Side-chain swaps in an 88-residue minibinder against an AAA family ATPase from Enterobacterales

The target is an ATPase family protein associated with various cellular activities (AAA) from Enterobacterales; the sequence used may be one domain of it.

Target sequence: MNSIFYLERNFMHGDRTYTETELLAASTHIVVLAEPGGGKTDLMKSIAQKLNTSVLNASVFAYVGADKENSSLIIDAVDEVARIDQSGIHKLLALARTSKPNRVIMSSRSSEWGLASTSIFEKFLGVSPMIVRLREFDQETL

Starting binder sequence: SALRELKDVRDLLLQNAEQAAIAFAETAERTLSAGATKEERKLIWRLYMGLRVAKGVSPESLARIDRVYERHRGAMEEAQRDVEADLQ

A model of the two together, with the target as the first chain:
């Protein structure tokens, strides 16, 4: 009775809706776009739990990186890095590349991710990301 | 080892930035004063910068880690150059 539960989320890619499980099966490289207050941090924690790894804050990751090769990188709030430093997304992606990750999942506010961001992602990681939007909760779920 | 202790500080930073700052100040000062290796100096610099951008570090702890940086500024500037060179 006193538990707080995470409700699994859905995502839009074009006309299609994906569950979290379907999304993870559809691509190894994903960028999740969300509105402020949309629950992206809790979502990223859920994804990390499914992948048996941890969520990394983008600003901290940009400096400390990850030592483990062939890992899943779940990086939250990439937009915060871009707002602080014009070259921040380049530095973050260059550092992600050195970890030689098997999977990269990033979150950003929708307003802070554009075509230039996608091009930089492709340049550094060599793979085009699947870009999805976090779907808002239905009224019934509340 | 000092490198292992520094990696433990990194893991702590991901969980509790204030406790990581406290551990950093002690571990980094000890390691730098003993003559840190190139790899140790690079990790210390990266942790310092991570702590400076992390949320939740008290003003007191920020001042303490800044004093460690200033006491060893030459080593930290060299470490920064080495890290930046690695990213080229």
């Amino acid at each position: 009775m006193n538990s707080i539960f995470y409700l699994e989320r859905n995502f839009m890619h074009g006309d299609r809706t994906y569950t979290e499980t379907e999304l993870l099966a559809a691509s190894t490289h994903i960028v999740v776009l969300a509105e402020p207050g949309g629950g992206k941090t809790d979502l990223m924690k859920s994804i990390a739990q499914k992948l048996n790894t941890s969520v990394l804050n983008a600003s901290v990751f940009a400096y400390v990186g990850a030592d483990k090769e062939n890992s899943s990188l779940i990086i939250d709030a990439v937009d915060e890095v871009a707002r602080i430093d014009q070259s921040g997304i380049h530095k973050l992606l260059a550092l992600a590349r050195t970890s030689k990750p098997n999977r990269v999942i990033m979150s950003s506010r929708s307003s802070e991710w554009g075509l230039a961001s996608t091009s930089i992602f492709e340049k550094f990681l060599g793979v085009s990301p699947m870009i999805v939007r976090l779907r808002e909760f239905d009224q019934e779920t509340l | 080892s000092a490198l292992r202790e520094l990696k433990d500080v990194r893991d702590l930073l991901l969980q509790n930035a204030e406790q990581a700052a406290i551990a950093f100040a002690e571990t980094a000062e000890r390691t730098l004063s003993a003559g840190a290796t190139k790899e140790e100096r690079k990790l210390i610099w990266r942790l310092y910068m991570g702590l400076r951008v992390a949320k939740g570090v008290s003003p007191e702890s920020l001042a303490r880690i800044d004093r460690v940086y200033e006491r060893h500024r030459g080593a930290m500037e060299e470490a920064q150059r080495d890290v930046e060179a690695d990213l080229q």

All structures and all binding outcomes given here come out of a model; none has been measured, and whether any of these designs really binds is unknown.

If M49L is engineered into the starting binder, the target is predicted to find it a far looser partner. Met49 sits on the binder's helix 3, where its side chain rests against the target's Tyr63. With Leu49 the model no longer places the residue with confidence, so no replacement contact can be read. A likely reason is shape: methionine is long and flexible and can lie along an aromatic ring, whereas leucine is shorter and branched. The starting binder remains the working design.

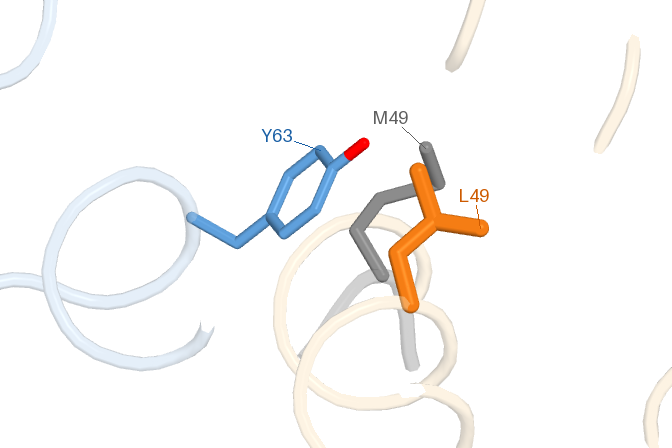
Close-up of M49L, with the old side chain in gray, the new one in orange and the target's Tyr63 in blue. Throughout, dashed lines are the polar contacts of just the one model drawn; only those that persist from model to model count as bonds in the text.

The predicted effect of K7Q/M49F on target engagement is a reduction relative to the working design. Lys7, on the binder's helix 1, has no steady contact with the target, and neither does Gln7. Phe49 still packs against the target's Tyr63, as Met49 does. The losses are nearby: the binder's Arg46 gives up a side-chain hydrogen bond to the backbone of the target's Val64 and its packing on that residue, and the binder's Lys55 loses a salt bridge with the target's Glu80. The stiffer, bulkier phenylalanine may disturb these neighbors, but the two swaps are not separated. The working design is unchanged.

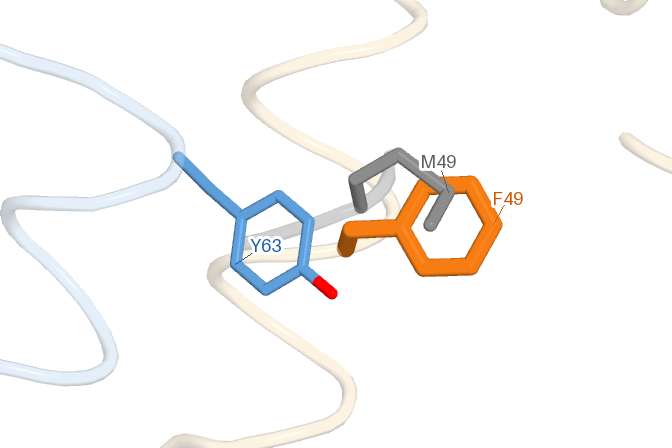
Close-up of M49F, with the target's Tyr63.

Against the target, the L14H variant is predicted to perform better than the working design. Residue 14 is on the binder's helix 1. Leu14 makes a greasy contact with the target's Leu56; His14 keeps that contact and adds a side-chain hydrogen bond to the backbone of Gly65. The binder's Arg10 also gains a hydrogen bond to the backbone of the target's Val64. There are costs on helix 3, where Trp45 loses its packing on Tyr63 and Arg46 its packing on Val64. The gain probably reflects polarity, since histidine can hydrogen-bond to exposed backbone and leucine cannot. L14H is carried forward and becomes the working design.

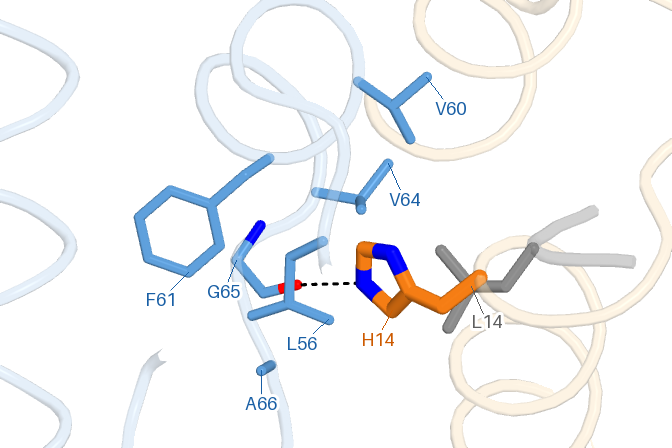
Close-up of L14H, with the target's Leu56, Val60, Phe61, Val64, Gly65 and Ala66.

If L13K is engineered into this binder, the target is expected to find it a far looser partner. Leu13, one residue before His14 on helix 1, lies against the target's Val60. The model finds no reliable placement for Lys13. Charge offers a simple explanation: lysine carries a positive charge that gains nothing from a valine side chain and is costly to bury. The swap is dropped.

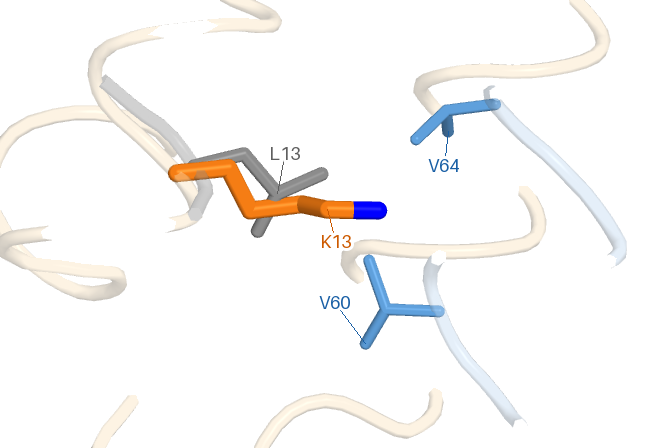
Close-up of L13K, laid onto the earlier design's pose, with the target's Val60 and Val64.

The computed effect of A54S on target engagement is comparable to the working design. Ala54 is in a loop of the binder and only grazes the target's Val60; Ser54 does the same. The binder's Trp45 regains its packing on Tyr63, yet the predicted outcome hardly moves. Serine is only slightly larger than alanine, which fits a swap that changes little. The working design stays as it was, with Ala54.

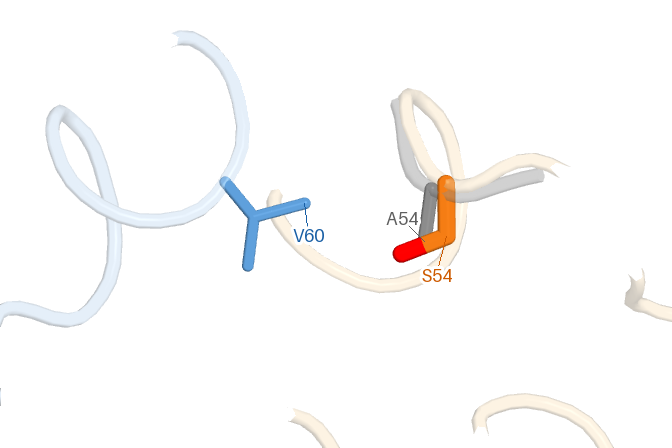
Close-up of A54S, with the target's Val60.

Against the target, the L13F/G50N variant is predicted to perform far worse than the working design. Leu13 packs against the target's Val60 from helix 1, while Gly50, on helix 3, makes slight contact with Val60, Tyr63 and Val64. Neither Phe13 nor Asn50 is placed with confidence. Both new side chains are larger than the ones they replace, so crowding is a reasonable guess, though the pair does not show which swap does the harm. Neither is kept.

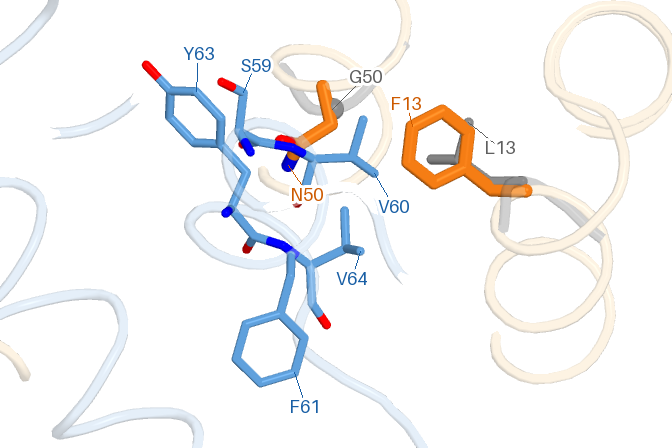
Close-up of L13F and G50N, laid onto the earlier design's pose, with the target's Ser59, Val60, Phe61, Tyr63 and Val64.

If E84D is engineered into this binder, the target is predicted to find it an essentially unchanged partner. Glu84 is on the binder's helix 4 and has no steady contact with the target; Asp84 has none either. The swap keeps the negative charge and shortens the side chain by one carbon, a mild change at a position away from the contacts. Trp45 again picks up packing on the target's Tyr63, with no clear predicted benefit. The working design keeps Glu84.

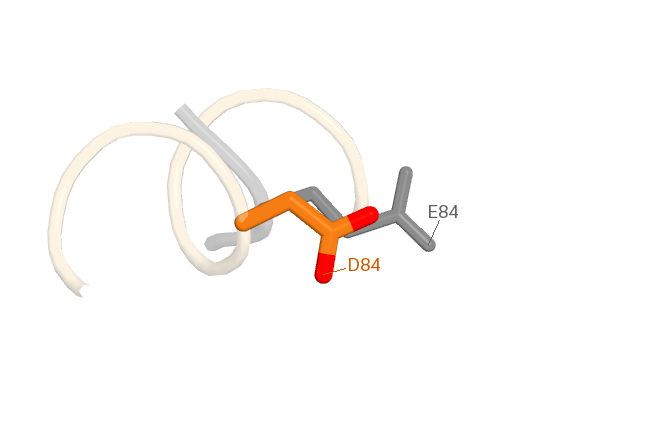
Close-up of E84D, where no target residue is close enough to be drawn.

The modelled effect of R10P/R46K on target engagement is a large reduction relative to the working design. Arg10, on helix 1, hydrogen-bonds to the backbone of the target's Val64, packs against Val64, Ala66 and Asp67, and forms a salt bridge with Asp67. Pro10 has no steady contact at all. On helix 3, Arg46 hydrogen-bonds to the backbone of Tyr63 and Val64, whereas Lys46 makes only slight contact with them. The whole pose shifts, and His14 loses its hydrogen bond to Gly65. Proline lacks the charge and hydrogen-bonding side chain of arginine and tends to disrupt helices, but the share owed to each swap is unknown. Both are dropped.

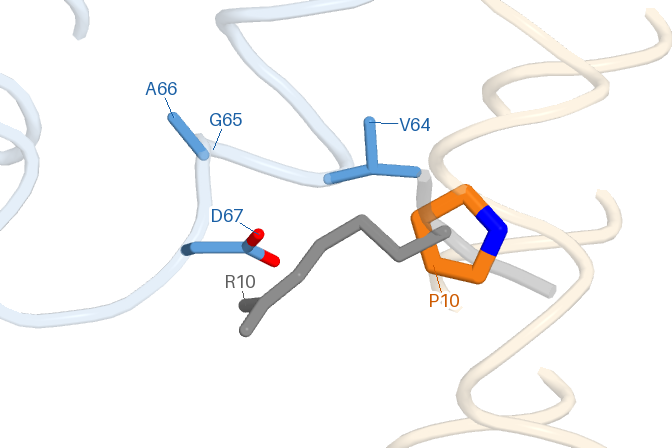
Close-up of R10P, with the target's Val64, Gly65, Ala66 and Asp67.

Against the target, the L13R variant is predicted to perform far worse than the working design. Leu13 again gives up its place against the target's Val60, and Arg13 has no confident placement. As with lysine at this position, a long, charged side chain is probably a poor match for a greasy valine. Leu13 stays in the working design.

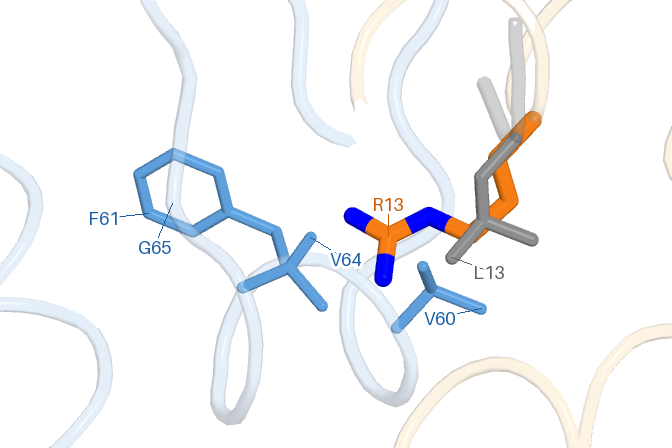
Close-up of L13R, laid onto the earlier design's pose, with the target's Val60, Phe61, Val64 and Gly65.

If R4E/A54I is engineered into this binder, the target is expected to find it a far looser partner. Arg4, on helix 1, lightly touches the target's Asp67, and Glu4 loses that touch. In the loop, Ile54 packs against Val60 more fully than Ala54 does, and Arg46 regains packing on Val64. Against these gains, Arg10 loses its hydrogen bond to the backbone of Val64. Placing a negative charge near Asp67 may be unfavorable, but the swaps come together and neither can be blamed alone. The working design is unchanged.

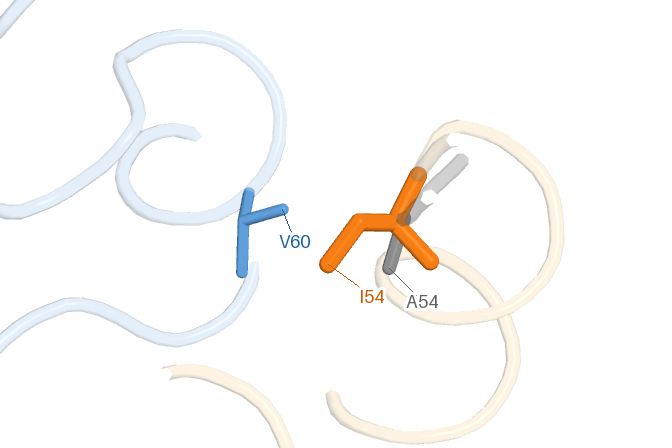
Close-up of A54I, with the target's Val60.

The predicted effect of A20G/A54S on target engagement is an improvement relative to the working design. Ala20 is on the binder's helix 2 and has no steady contact with the target, nor does Gly20. Ser54 grazes Val60 just as Ala54 does. Elsewhere, Arg10 gains packing on the target's Gly65, while Leu13 loses its closer packing on Val60. A54S alone, tried on this same working design, makes little predicted difference, so the gain seems to need A20G, either by itself or in combination. The contacts do not explain it further. Both swaps are carried forward into the new working design.

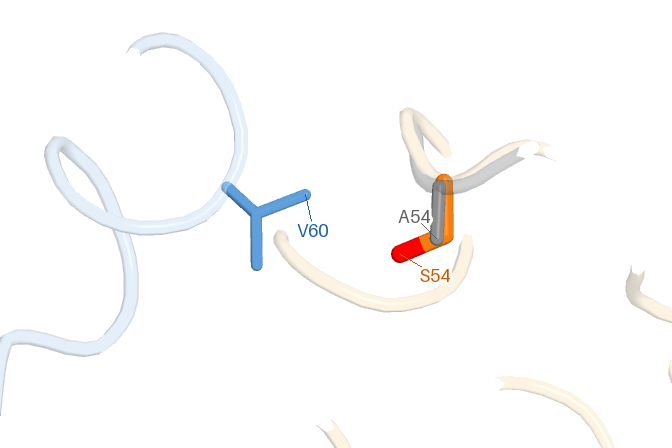
Close-up of A54S, with the target's Val60.

Against the target, the G50M variant is predicted to perform far worse than the working design. Gly50 sits on helix 3 in slight contact with the target's Val60, Tyr63 and Val64. Met50 is not placed with confidence. Here the swap stands alone, and size is the likely problem: glycine has no side chain, and a long one probably cannot fit where the helix runs this close to the target. Gly50 is retained.

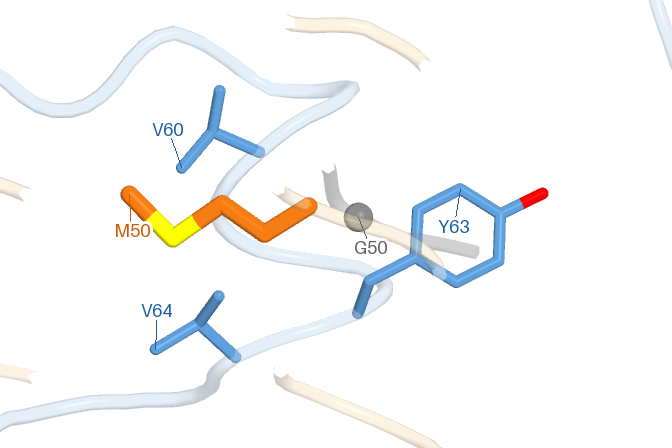
Close-up of G50M, with the target's Val60, Tyr63 and Val64.

If H14F/R46I is engineered into this binder, the target is predicted to find it a far looser partner. His14 packs against the target's Leu56 and Val64 and hydrogen-bonds to the backbone of Gly65. Arg46 hydrogen-bonds to the backbone of Tyr63 and Val64 and packs on Val64. Neither Phe14 nor Ile46 has a confident placement. Both replacements are nonpolar, so neither side chain can make the hydrogen bonds of the original, which may account for much of the loss. The pair does not divide the blame, and the working design stands.

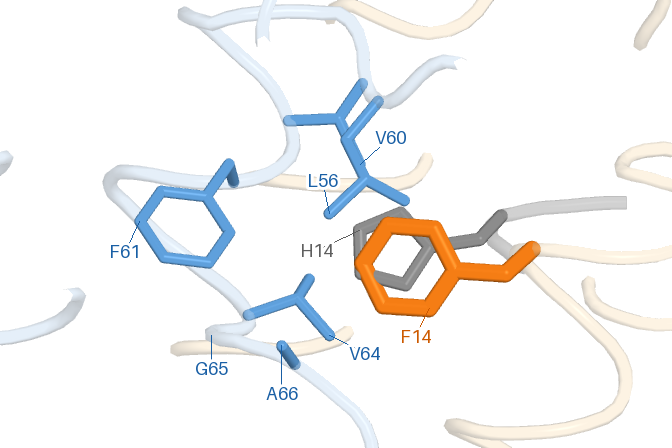
Close-up of H14F, with the target's Leu56, Val60, Phe61, Val64, Gly65 and Ala66.

The computed effect of R10E on target engagement is a large reduction relative to the working design. Arg10 hydrogen-bonds to the backbone of the target's Val64 and packs against Val64, Gly65 and Ala66. Glu10 keeps only the packing on Val64. Leu13 regains its packing on Val60, but His14 loses its hydrogen bond to Gly65. The swap reverses the charge close to the target's acidic Asp67, which is probably unfavorable. Arg10 remains.

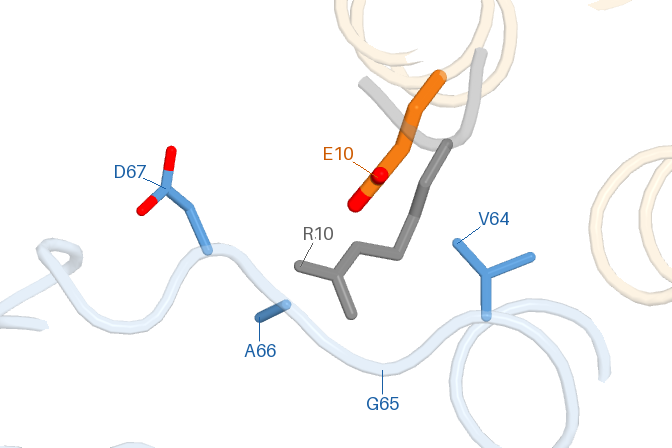
Close-up of R10E, with the target's Val64, Gly65, Ala66 and Asp67.

Against the target, the L13F/M49W variant is predicted to perform far worse than the working design. Phe13 packs on the target's Val60, which Leu13 now only grazes, and Trp49 still packs on Tyr63 as Met49 does. The direct contacts therefore look sound. The damage appears next door: Arg10 loses its packing on Gly65 and Ala66, and His14 its hydrogen bond to Gly65. Two bulky aromatic side chains may push the neighbors out of place, though which one matters more is not resolved. Both are dropped.

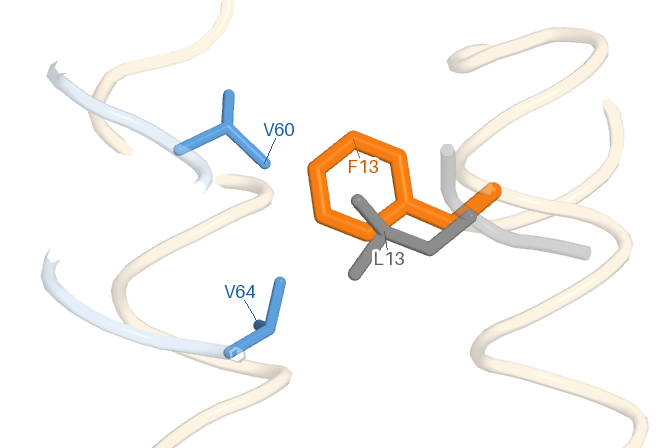
Close-up of L13F, with the target's Val60 and Val64.

If R10D/H14F is engineered into this binder, the target is expected to find it a far looser partner. The swaps replace two helix 1 residues whose side chains both hydrogen-bond to target backbone, Arg10 at Val64 and His14 at Gly65. Neither Asp10 nor Phe14 is placed with confidence. Aspartate brings a negative charge near the target's Asp67, and phenylalanine cannot hydrogen-bond through its side chain; either could contribute. The working design is unchanged.

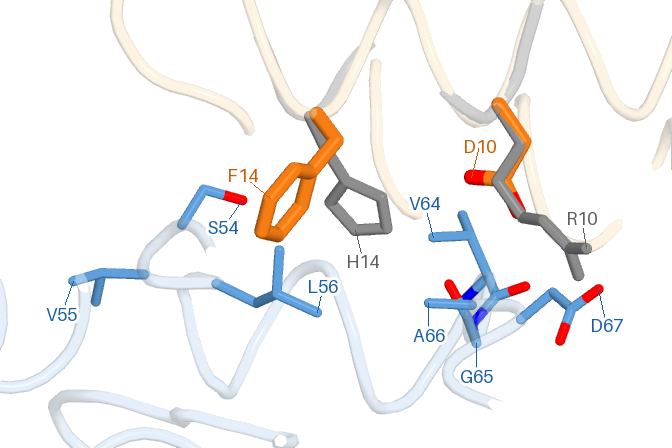
Close-up of R10D and H14F, laid onto the earlier design's pose, with the target's Ser54, Val55, Leu56, Val64, Gly65, Ala66 and Asp67.

The predicted effect of H14F/M49K on target engagement is a reduction relative to the working design. Phe14 finds a broad greasy contact with the target's Leu56, Val60, Phe61 and Val64 but gives up the hydrogen bond to Gly65. Lys49 still packs against Tyr63, and the binder's Lys7 gains a salt bridge with Asp67. More contacts do not bring a better prediction here. The lost hydrogen bond may be part of the reason, but the M49K swap is present too. Neither swap is kept.

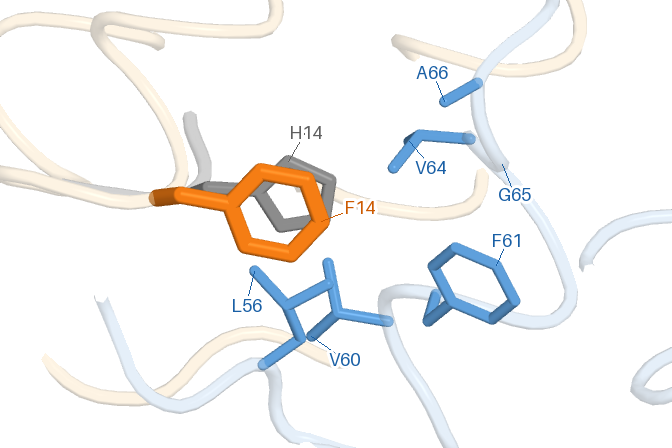
Close-up of H14F, with the target's Leu56, Val60, Phe61, Val64, Gly65 and Ala66.

The best design overall is therefore the starting binder with L14H, A20G and A54S, and it is predicted to be far better than the start. Of the three changed residues, only His14 makes a substantial contact with the target.

Best binder sequence: SALRELKDVRDLLHQNAEQGAIAFAETAERTLSAGATKEERKLIWRLYMGLRVSKGVSPESLARIDRVYERHRGAMEEAQRDVEADLQ

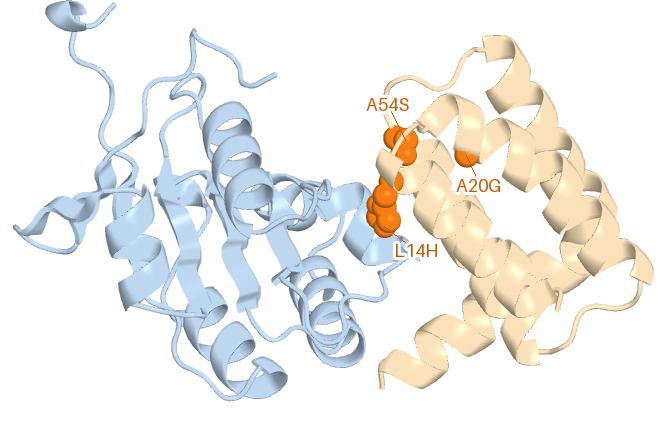
The whole complex of the best design, target in pale blue and binder in pale orange, with the side chains that differ from the start as orange spheres.

What the target wants, as far as these predictions go, is a binder that combines greasy packing with side chains able to hydrogen-bond to its backbone around Tyr63 to Gly65. On helix 1, position 14 favors histidine, which packs on Leu56 and Val64 and reaches the backbone of Gly65. It is predicted to beat leucine directly; phenylalanine loses each time, though always alongside another swap. Position 10 favors arginine, long and positively charged, near Val64 to Asp67. Glutamate alone is predicted to be far worse, and proline and aspartate fail in pairs. Position 13 favors leucine: lysine and arginine each fail alone, and phenylalanine fails in both of its pairs.

On helix 3, position 49 favors methionine against Tyr63. Leucine fails alone, while phenylalanine, tryptophan and lysine keep the Tyr63 contact but lose in pairs, so touching that ring is not enough. Position 50 favors glycine; methionine fails alone and asparagine in a pair, which argues against added bulk. Arg46 hydrogen-bonds to the backbone of Tyr63 and Val64, and both lysine and isoleucine there belong to losing pairs. Trp45, Leu47 and Val53 on this helix, and Leu87 on helix 4, also contact the target but are never varied, so their importance is untested.

Away from these positions there is more freedom. Position 54 accepts alanine or serine about equally, and E84D is neutral. A20G belongs to an improving pair without touching the target, a reminder that contacts do not tell the whole story. The predictions favor avoiding negative charge at position 10, positive charge at position 13 and bulk at position 50, and they favor checking whether a new contact costs Arg10 or His14 its hydrogen bond.